# Design review: a minibinder against a Lewinellaceae four-helix bundle

A helical glycine, with no side chain to cover it, sat amid the hydrophobic and charged residues of this site. The target was a four-helix bundle protein from Lewinellaceae, and the binder was a 65-residue minibinder.

Target sequence: MEYMKLEKIDAYVHAHQLGNEIWELVDQWESFARWSIGIQITKSADSISANIAEGFGRYYKKEKIRFYRYGSGSVWETREWLIKAKQRKLIPDQQADALISGVEELPKMINRLILYTNQKLNH

Starting binder: MKKYSILSLFYLLYLFKEYGKDKEERKELEKEFQEYYDYYKKNGEEENVRILEYIVRHRGIKIKI

Here is the predicted structure of the unmutated complex.
Amino acid sequence: MEYMKLEKIDAYVHAHQLGNEIWELVDQWESFARWSIGIQITKSADSISANIAEGFGRYYKKEKIRFYRYGSGSVWETREWLIKAKQRKLIPDQQADALISGVEELPKMINRLILYTNQKLNH
Amino acid sequence: MKKYSILSLFYLLYLFKEYGKDKEERKELEKEFQEYYDYYKKNGEEENVRILEYIVRHRGIKIKI
């Protein structure tokens, strides 16, 4: 009831915007980088919000929480790809630092969503 | 970076993490967060308001809400 719309879930909104920024960045890469590390980082970044959306759509709280935790796994994978992209000079340092900082907010946001879900739902 | 974009907000957050322990730098950074908040509220950017509010609450960044 309190999560009537997916667009009002803080973790989802944050992850969704992060994925959009990463997609915009990767779209500008040269072909080799785009079709190698670009595929990986785009997939992992979009998986964060996709897993939150999947959990949101599930009826049973254990299923919701399972997908939210998959989202957390995708956060750590995305962070790793951002570090690699920075080290390989695919992302200017300023933009990489911004994205990493944004990604690092997500684990606690997702954990709060899991705690809320576990406390507020009986099914 | 485009001013007031979500990417520039994330960069401001990076600066806060790096320099926010110095009192004078922290006050200047908090003024910038306030400018972002005021801009998002004025322009009805509800998603960015939610992201910024979470960040400031989570990180103890002092702005007027």

All structures, and all judgments of stronger or weaker binding, were computed rather than measured. Each trial modified the current lead, initially the starting binder. Residues belong to the binder unless labelled as the target's.

## The contact face of helices 1 and 3

Trial 1 changed tyrosine 14 to phenylalanine, isoleucine 55 to glutamate and arginine 59 to valine. Tyr14 had touched target Asp97, Arg59 had paired with target Glu105, and Ile55 had no regular partner. With these substitutions, predicted binding appeared greatly diminished. No reliable pose emerged, perhaps because a salt bridge was removed and an acid added near target Glu105.

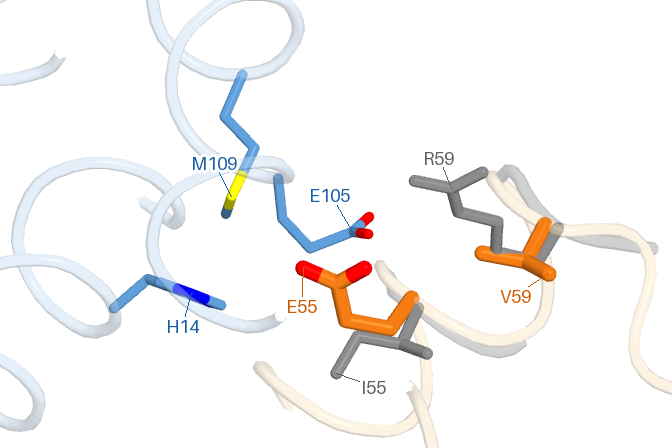
Isoleucine 55 to glutamate and arginine 59 to valine, overlaid on the earlier pose, with old side chains gray, new ones orange and target His14, Glu105 and Met109 blue. Dashes in these pictures mark polar contacts in a single prediction; only those that persist from model to model count as bonds in the text.

Trial 2 changed valine 49 and leucine 52, neither in steady contact with the target, to isoleucine. The binder was now predicted to bind far less readily. Both positions stayed off the interface, but Leu13 and Lys17 lost contacts with target Ser101, possibly through altered internal packing.

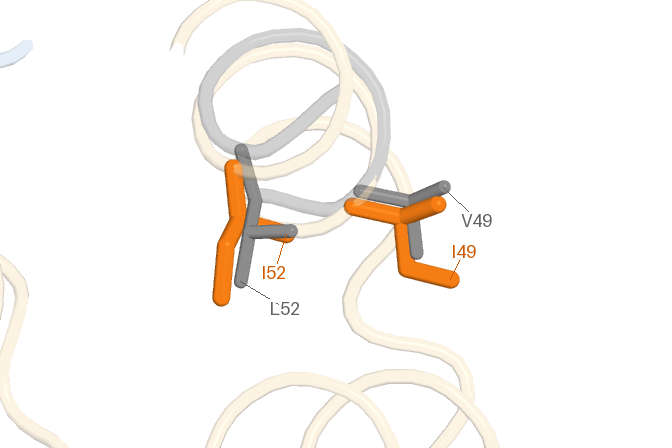
Valine 49 and leucine 52 to isoleucine, with no target residue close enough to draw.

Trial 3 changed isoleucine 6 to serine, tyrosine 14 to lysine and isoleucine 51 to methionine. Ile6 had rested on target Gln17 and Glu21, Tyr14 on target Asp97, and Ile51 on target Val13, His14 and Gln17. The modelled variant seemed to bind much less strongly than the current lead. It could not be placed confidently, plausibly because three packing contacts were disturbed together.

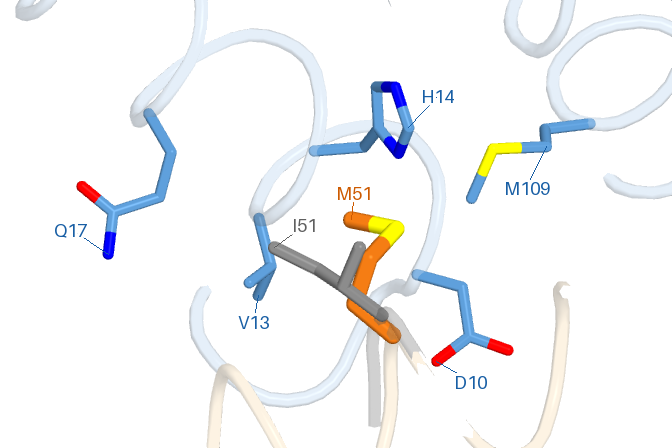
Isoleucine 51 to methionine, overlaid on the earlier pose beside target Val13, His14 and Gln17.

Trial 4 changed phenylalanine 10 to tyrosine and isoleucine 51 to leucine. Phe10 had nestled among target His14, Leu18, Ala98 and Gly102, adjoining Ile51's patch. Once both were in the sequence, expected affinity was far lower. The binder adopted a different pose, with both new residues against target Asp46. The original site may have accommodated the added hydroxyl or altered branching poorly.

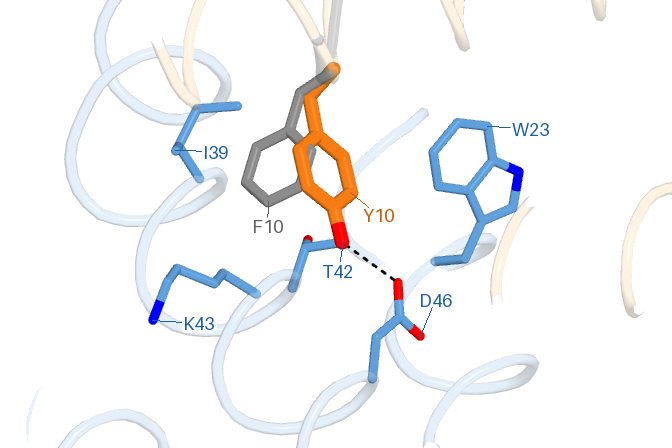
Phenylalanine 10 to tyrosine near target Trp23, Ile39 and Asp46, with the old binder overlaid on the new pose.

## The margins of the interface

Trial 5 changed glutamate 18 to lysine and tyrosine 19 to histidine, where neither original had a lasting target contact. The prediction was enhanced binding, and this variant became the current lead. The new residues made no steady contact either, although Arg50 gained packing against target Asp10 and Val13. A more positive binder may have suited this acid-rich site.

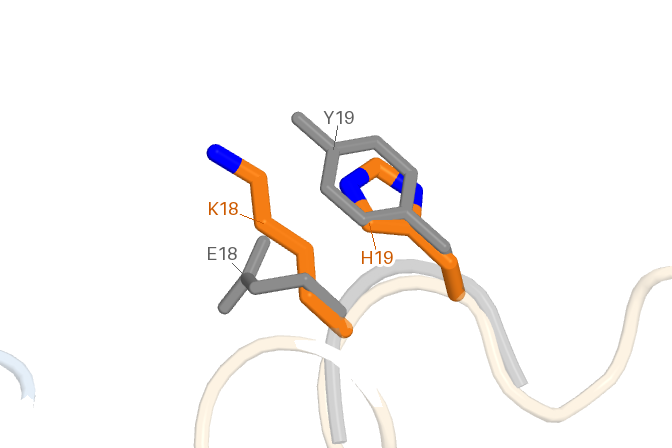
Glutamate 18 to lysine and tyrosine 19 to histidine, with no target residue nearby.

Trial 6 changed methionine 1 to threonine and arginines 50 and 59 to lysine. Met1 had touched target Gln94, while Arg50 had bonded to target Asp10 and the Lys8 backbone, and Arg59 to target Glu105. In their presence, computed binding appeared diminished. Lys59 kept its salt bridge, but Thr1 disengaged and Lys50 lost both polar links, suggesting that arginine's broader head group mattered there.

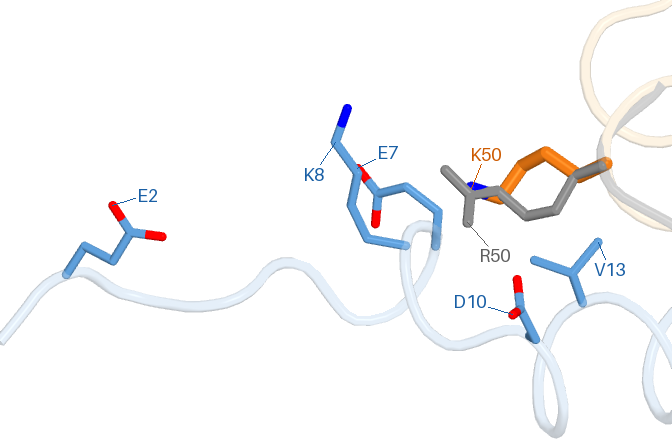
Arginine 50 to lysine beside target Lys8, Asp10 and Val13.

Trial 7 changed leucine 7 to phenylalanine, asparagine 48 to tyrosine and histidine 58 to phenylalanine. Leu7 had contacted target Gln95, Ala98 and Leu99, Asn48 had grazed target Gln17, and His58 had met target Glu105 and Lys108. The binder was now expected to bind much less readily. Phe7 traded target Ala98 for Glu21, and Phe58 lacked the hydrogen bond to target Glu105. Either could have contributed.

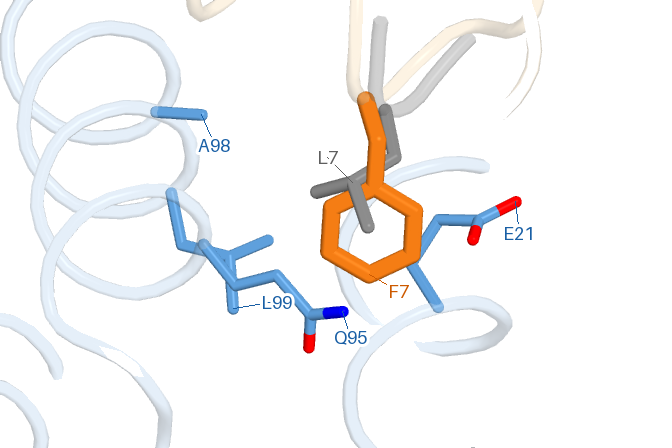
Leucine 7 to phenylalanine among target Glu21, Gln95, Ala98 and Leu99.

Trial 8 changed leucine 13 to glutamine and arginine 59 to tyrosine. Both originals had contacted target Glu105, and Leu13 also target Ser101. In the model, the variant seemed far weaker than the current lead. Both newcomers hydrogen-bonded to target Glu105, but neutral bonds apparently did not replace a nonpolar contact and a charge pair.

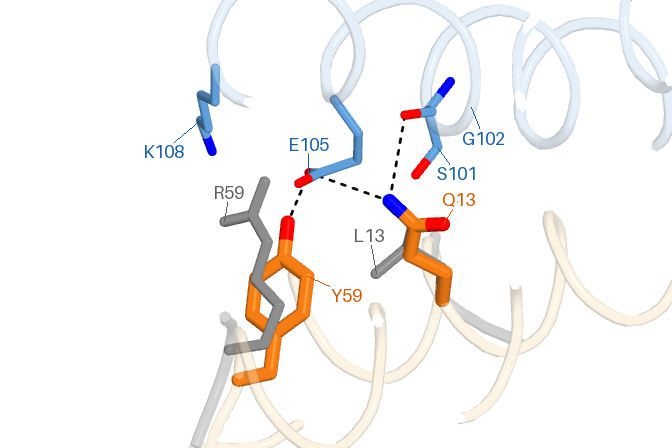
Leucine 13 to glutamine and arginine 59 to tyrosine near target Ser101 and Glu105.

## The central pocket and its flanks

Trial 9 changed phenylalanine 10 to arginine and isoleucine 55 to tryptophan. Phe10 had occupied the pocket over target Gly102, while Ile55 had only brushed target Glu105. Once these were introduced, predicted affinity fell sharply. Arg10 paired with target Glu21, leaving target His14 and Gly102, and Trp55 reached that histidine. The new salt bridge probably could not repay the lost aromatic packing.

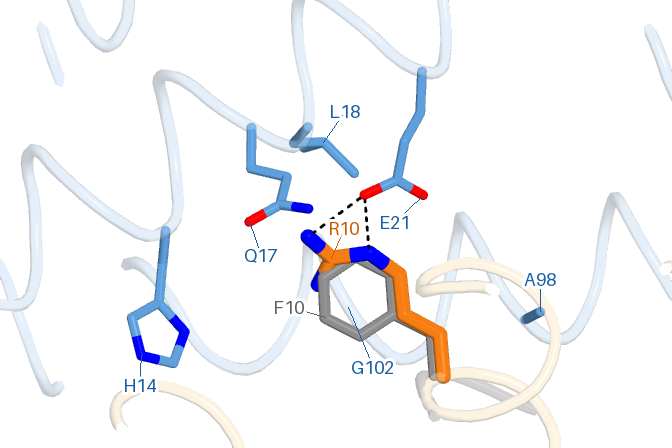
Phenylalanine 10 to arginine among target His14, Leu18, Glu21 and Gly102.

Trial 10 changed phenylalanine 10 to tyrosine in that pocket, and leucine 13, which had lain against target Ser101 and Glu105, to phenylalanine. The prediction was greatly reduced binding. Tyr10 lost target His14 and Phe13 lost target Ser101, suggesting that the larger side chains fitted poorly together.

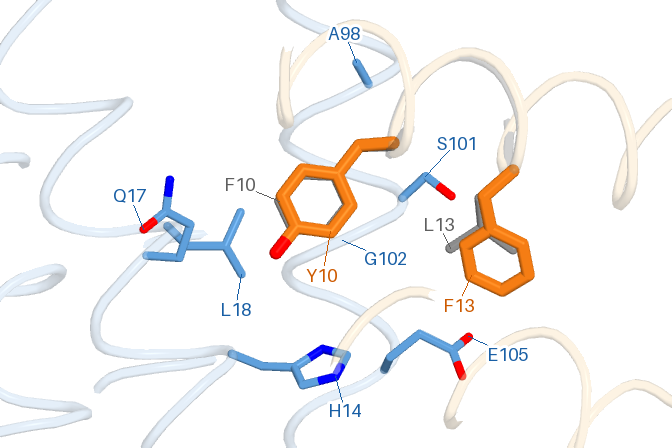
Phenylalanine 10 to tyrosine and leucine 13 to phenylalanine near target His14, Ser101 and Glu105.

Trial 11 changed tyrosine 11 to alanine, lysine 17 to methionine and arginine 50 to phenylalanine. Tyr11 had covered target Gln94 and Ala98, Lys17 had paired with target Glu104 and Glu105, and Arg50 with target Asp10. With these present, modelled binding appeared severely diminished. No dependable pose remained, plausibly because ring packing and salt bridges vanished together.

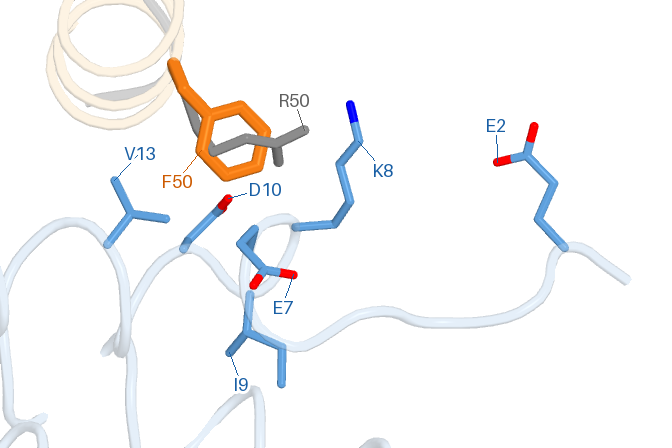
Arginine 50 to phenylalanine beside target Lys8, Asp10 and Val13.

## Helix 2 and the charged rim

Trial 12 changed glutamates 24 and 25 to lysine and leucine 52 to isoleucine, none of them steady target contacts. The binder was now predicted to bind more readily and became the current lead. Contacts did not explain the gain, though long-range attraction to the acidic site might. Ile52 was tolerated here, casting suspicion on Ile49, or the pairing, in trial 2.

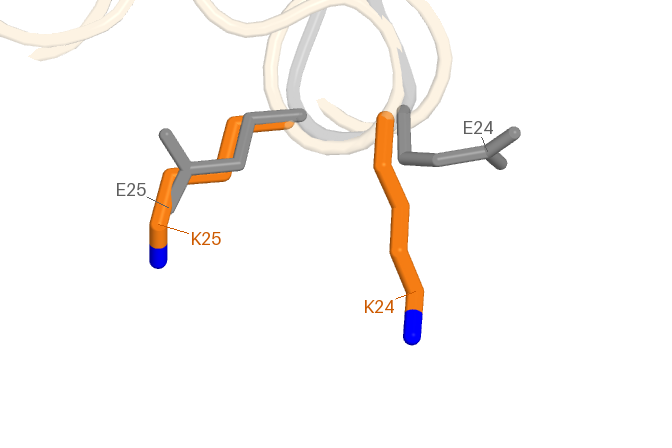
Glutamates 24 and 25 to lysine, with no target residue within drawing range.

Trial 13 changed tyrosine 40 to tryptophan and tyrosine 54 to aspartate. Tyr40 had no regular partner, while Tyr54 had leaned on target Met109. The modelled variant seemed to bind more strongly than the current lead, and replaced it. Asp54 kept that contact and formed a salt bridge with target Arg112, despite lying near target Asp10. The bridge may explain the gain, although Trp40, still off the interface, could have contributed.

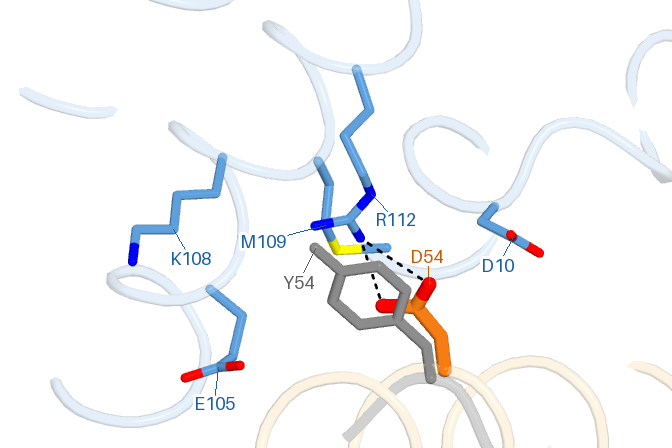
Tyrosine 54 to aspartate near target Asp10, Met109 and Arg112.

Trial 14 changed tyrosine 14 to tryptophan and arginine 59 to glutamate, whose partners had been target Asp97 and Glu105 respectively. Once both were in place, expected affinity was much lower. The pose became uncertain, with charge repulsion and added ring bulk both possible causes.

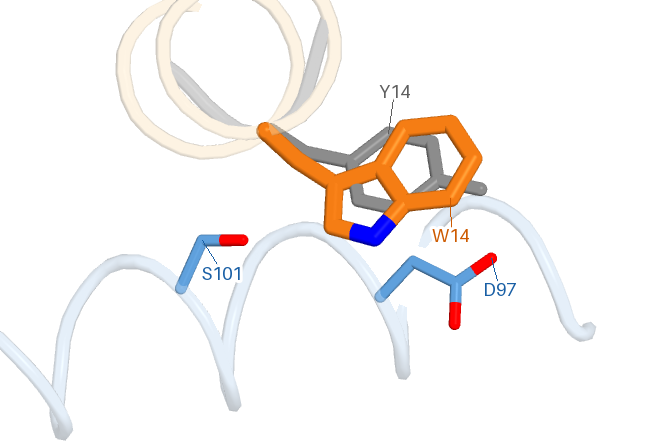
Tyrosine 14 to tryptophan, overlaid on the earlier pose beside target Asp97 and Ser101.

## Packing residues and neighboring salt bridges

Trial 15 changed leucine 7 to threonine, isoleucine 51 to serine and histidine 58 to phenylalanine. Leu7 had packed around target Ala98, Ile51 around target Val13, and His58 against target Arg112. The prediction was sharply reduced binding. No convincing pose was found, probably because the smaller polar residues gave up hydrophobic contact on both helices.

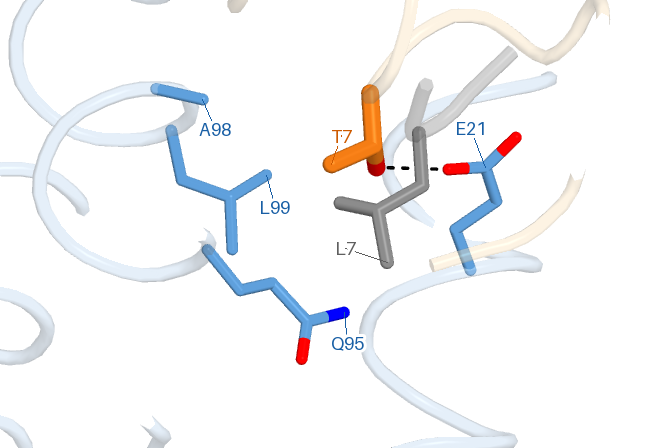
Leucine 7 to threonine near target Gln95, Ala98 and Leu99.

Trial 16 changed tyrosine 11 to tryptophan, glutamate 47 to lysine and arginine 59 to glutamate. Tyr11 had touched target Gln94 and Ala98, Glu47 target Val13 and Gln17, and Arg59 target Glu105. With these substitutions, computed binding appeared much diminished. Trp11 kept its partners, but Lys47 lost the hydrogen bond to target Gln17, and Glu59 likely repelled target Glu105.

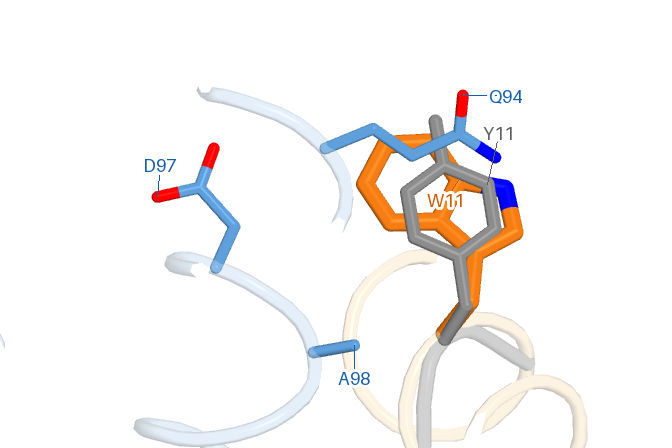
Tyrosine 11 to tryptophan beside target Gln94, Asp97 and Ala98.

Trial 17 changed arginine 50 to proline and arginine 59 to histidine, where the originals had paired with target Asp10 and Glu105. The binder was now predicted to bind far less readily. Pro50 merely grazed its partner, and His59 offered a hydrogen bond instead of a salt bridge. Proline may also have distorted helix 3.

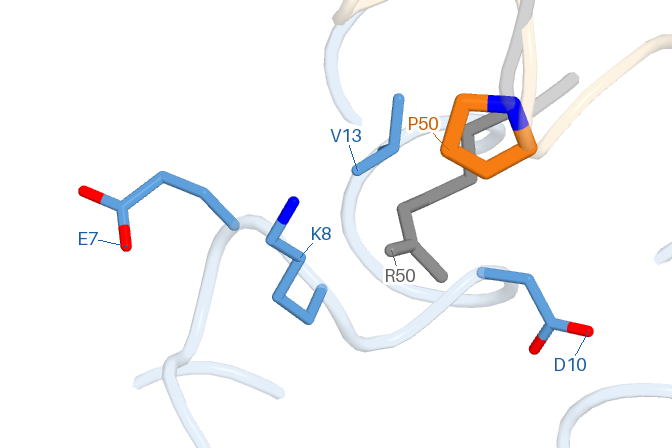
Arginine 50 to proline near target Lys8, Asp10 and Val13.

Trial 18 changed tyrosine 11 to tryptophan, and both leucine 13 and arginine 59 to methionine. Tyr11 had met target Gln94 and Ala98, Leu13 target Ser101 and Glu105, and Arg59 that same glutamate. The computed variant seemed to bind far less strongly than the current lead. All three kept their neighbors, but position 59's salt bridge disappeared, a likely cost. As in trial 16, Leu7 lost target Ala98, hinting at crowding by Trp11.

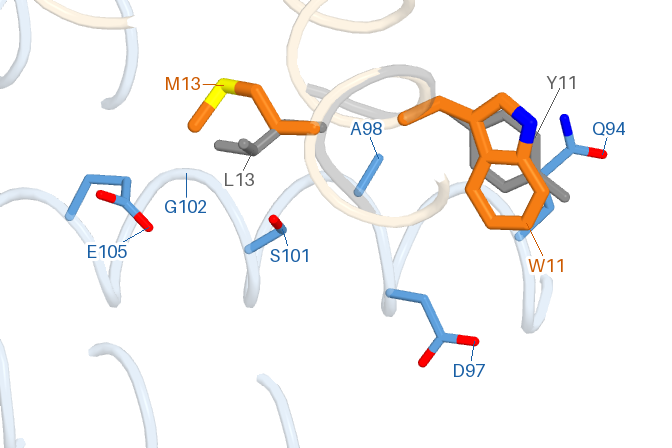
Tyrosine 11 to tryptophan and leucine 13 to methionine near target Gln94, Ala98, Ser101 and Glu105.

Trial 19 changed phenylalanine 10 to leucine and aspartate 54 to histidine. Phe10 had filled the central pocket, and Asp54 had paired with target Arg112. Once both were substituted, predicted affinity was far lower. Leu10 no longer reached target His14 or Leu18, and His54 hydrogen-bonded to target Asp10 but lost the salt bridge. Both losses plausibly mattered.

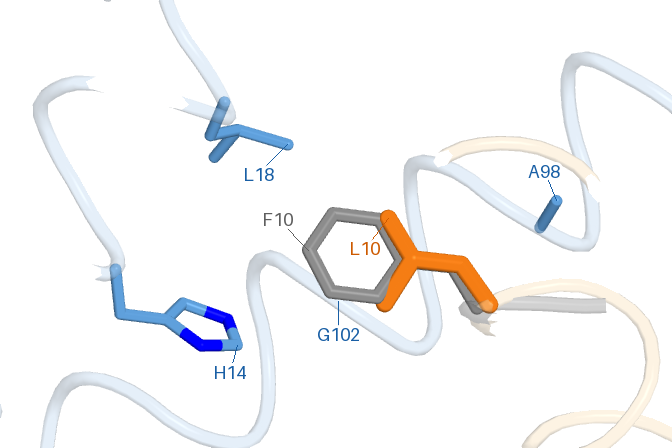
Phenylalanine 10 to leucine among target His14, Leu18, Ala98 and Gly102.

## The whole interface

The best design came from trial 13 and carried Lys18, His19, Lys24, Lys25, Trp40, Ile52 and Asp54. It was predicted to bind far better than the start, with a confidently modelled interface.

Final binder: MKKYSILSLFYLLYLFKKHGKDKKKRKELEKEFQEYYDYWKKNGEEENVRIIEDIVRHRGIKIKI

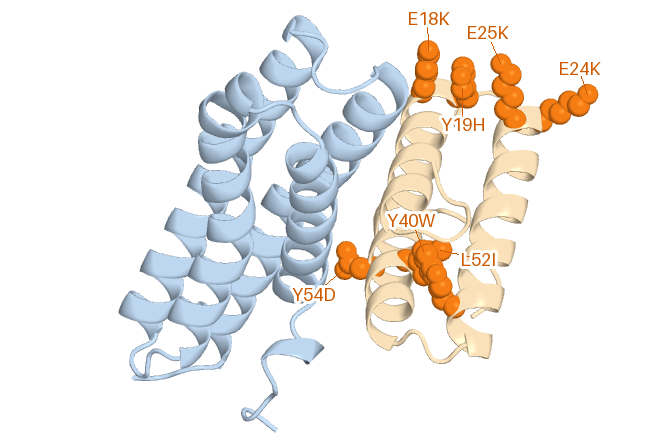
The final complex, with the target pale blue, the binder pale orange and side chains that differ from the start as orange spheres.

Because every trial combined substitutions, preferences at single positions remained inferences. At the center, the predictions favored phenylalanine at position 10 over target Gly102, surrounded by aliphatic Ile6, Leu7, Leu13 and Ile51 and by Tyr11 and Tyr14. At the rim they favored complementary charges: Lys17 for target Glu104 and Glu105, Arg50 for target Asp10, Asp54 for target Arg112, and Arg59 for target Glu105. They also favored designs with lysine replacing glutamate outside the contact face. They disfavored designs that resized the central packing residues or made them polar, removed rim salt bridges, or placed an acid at position 59.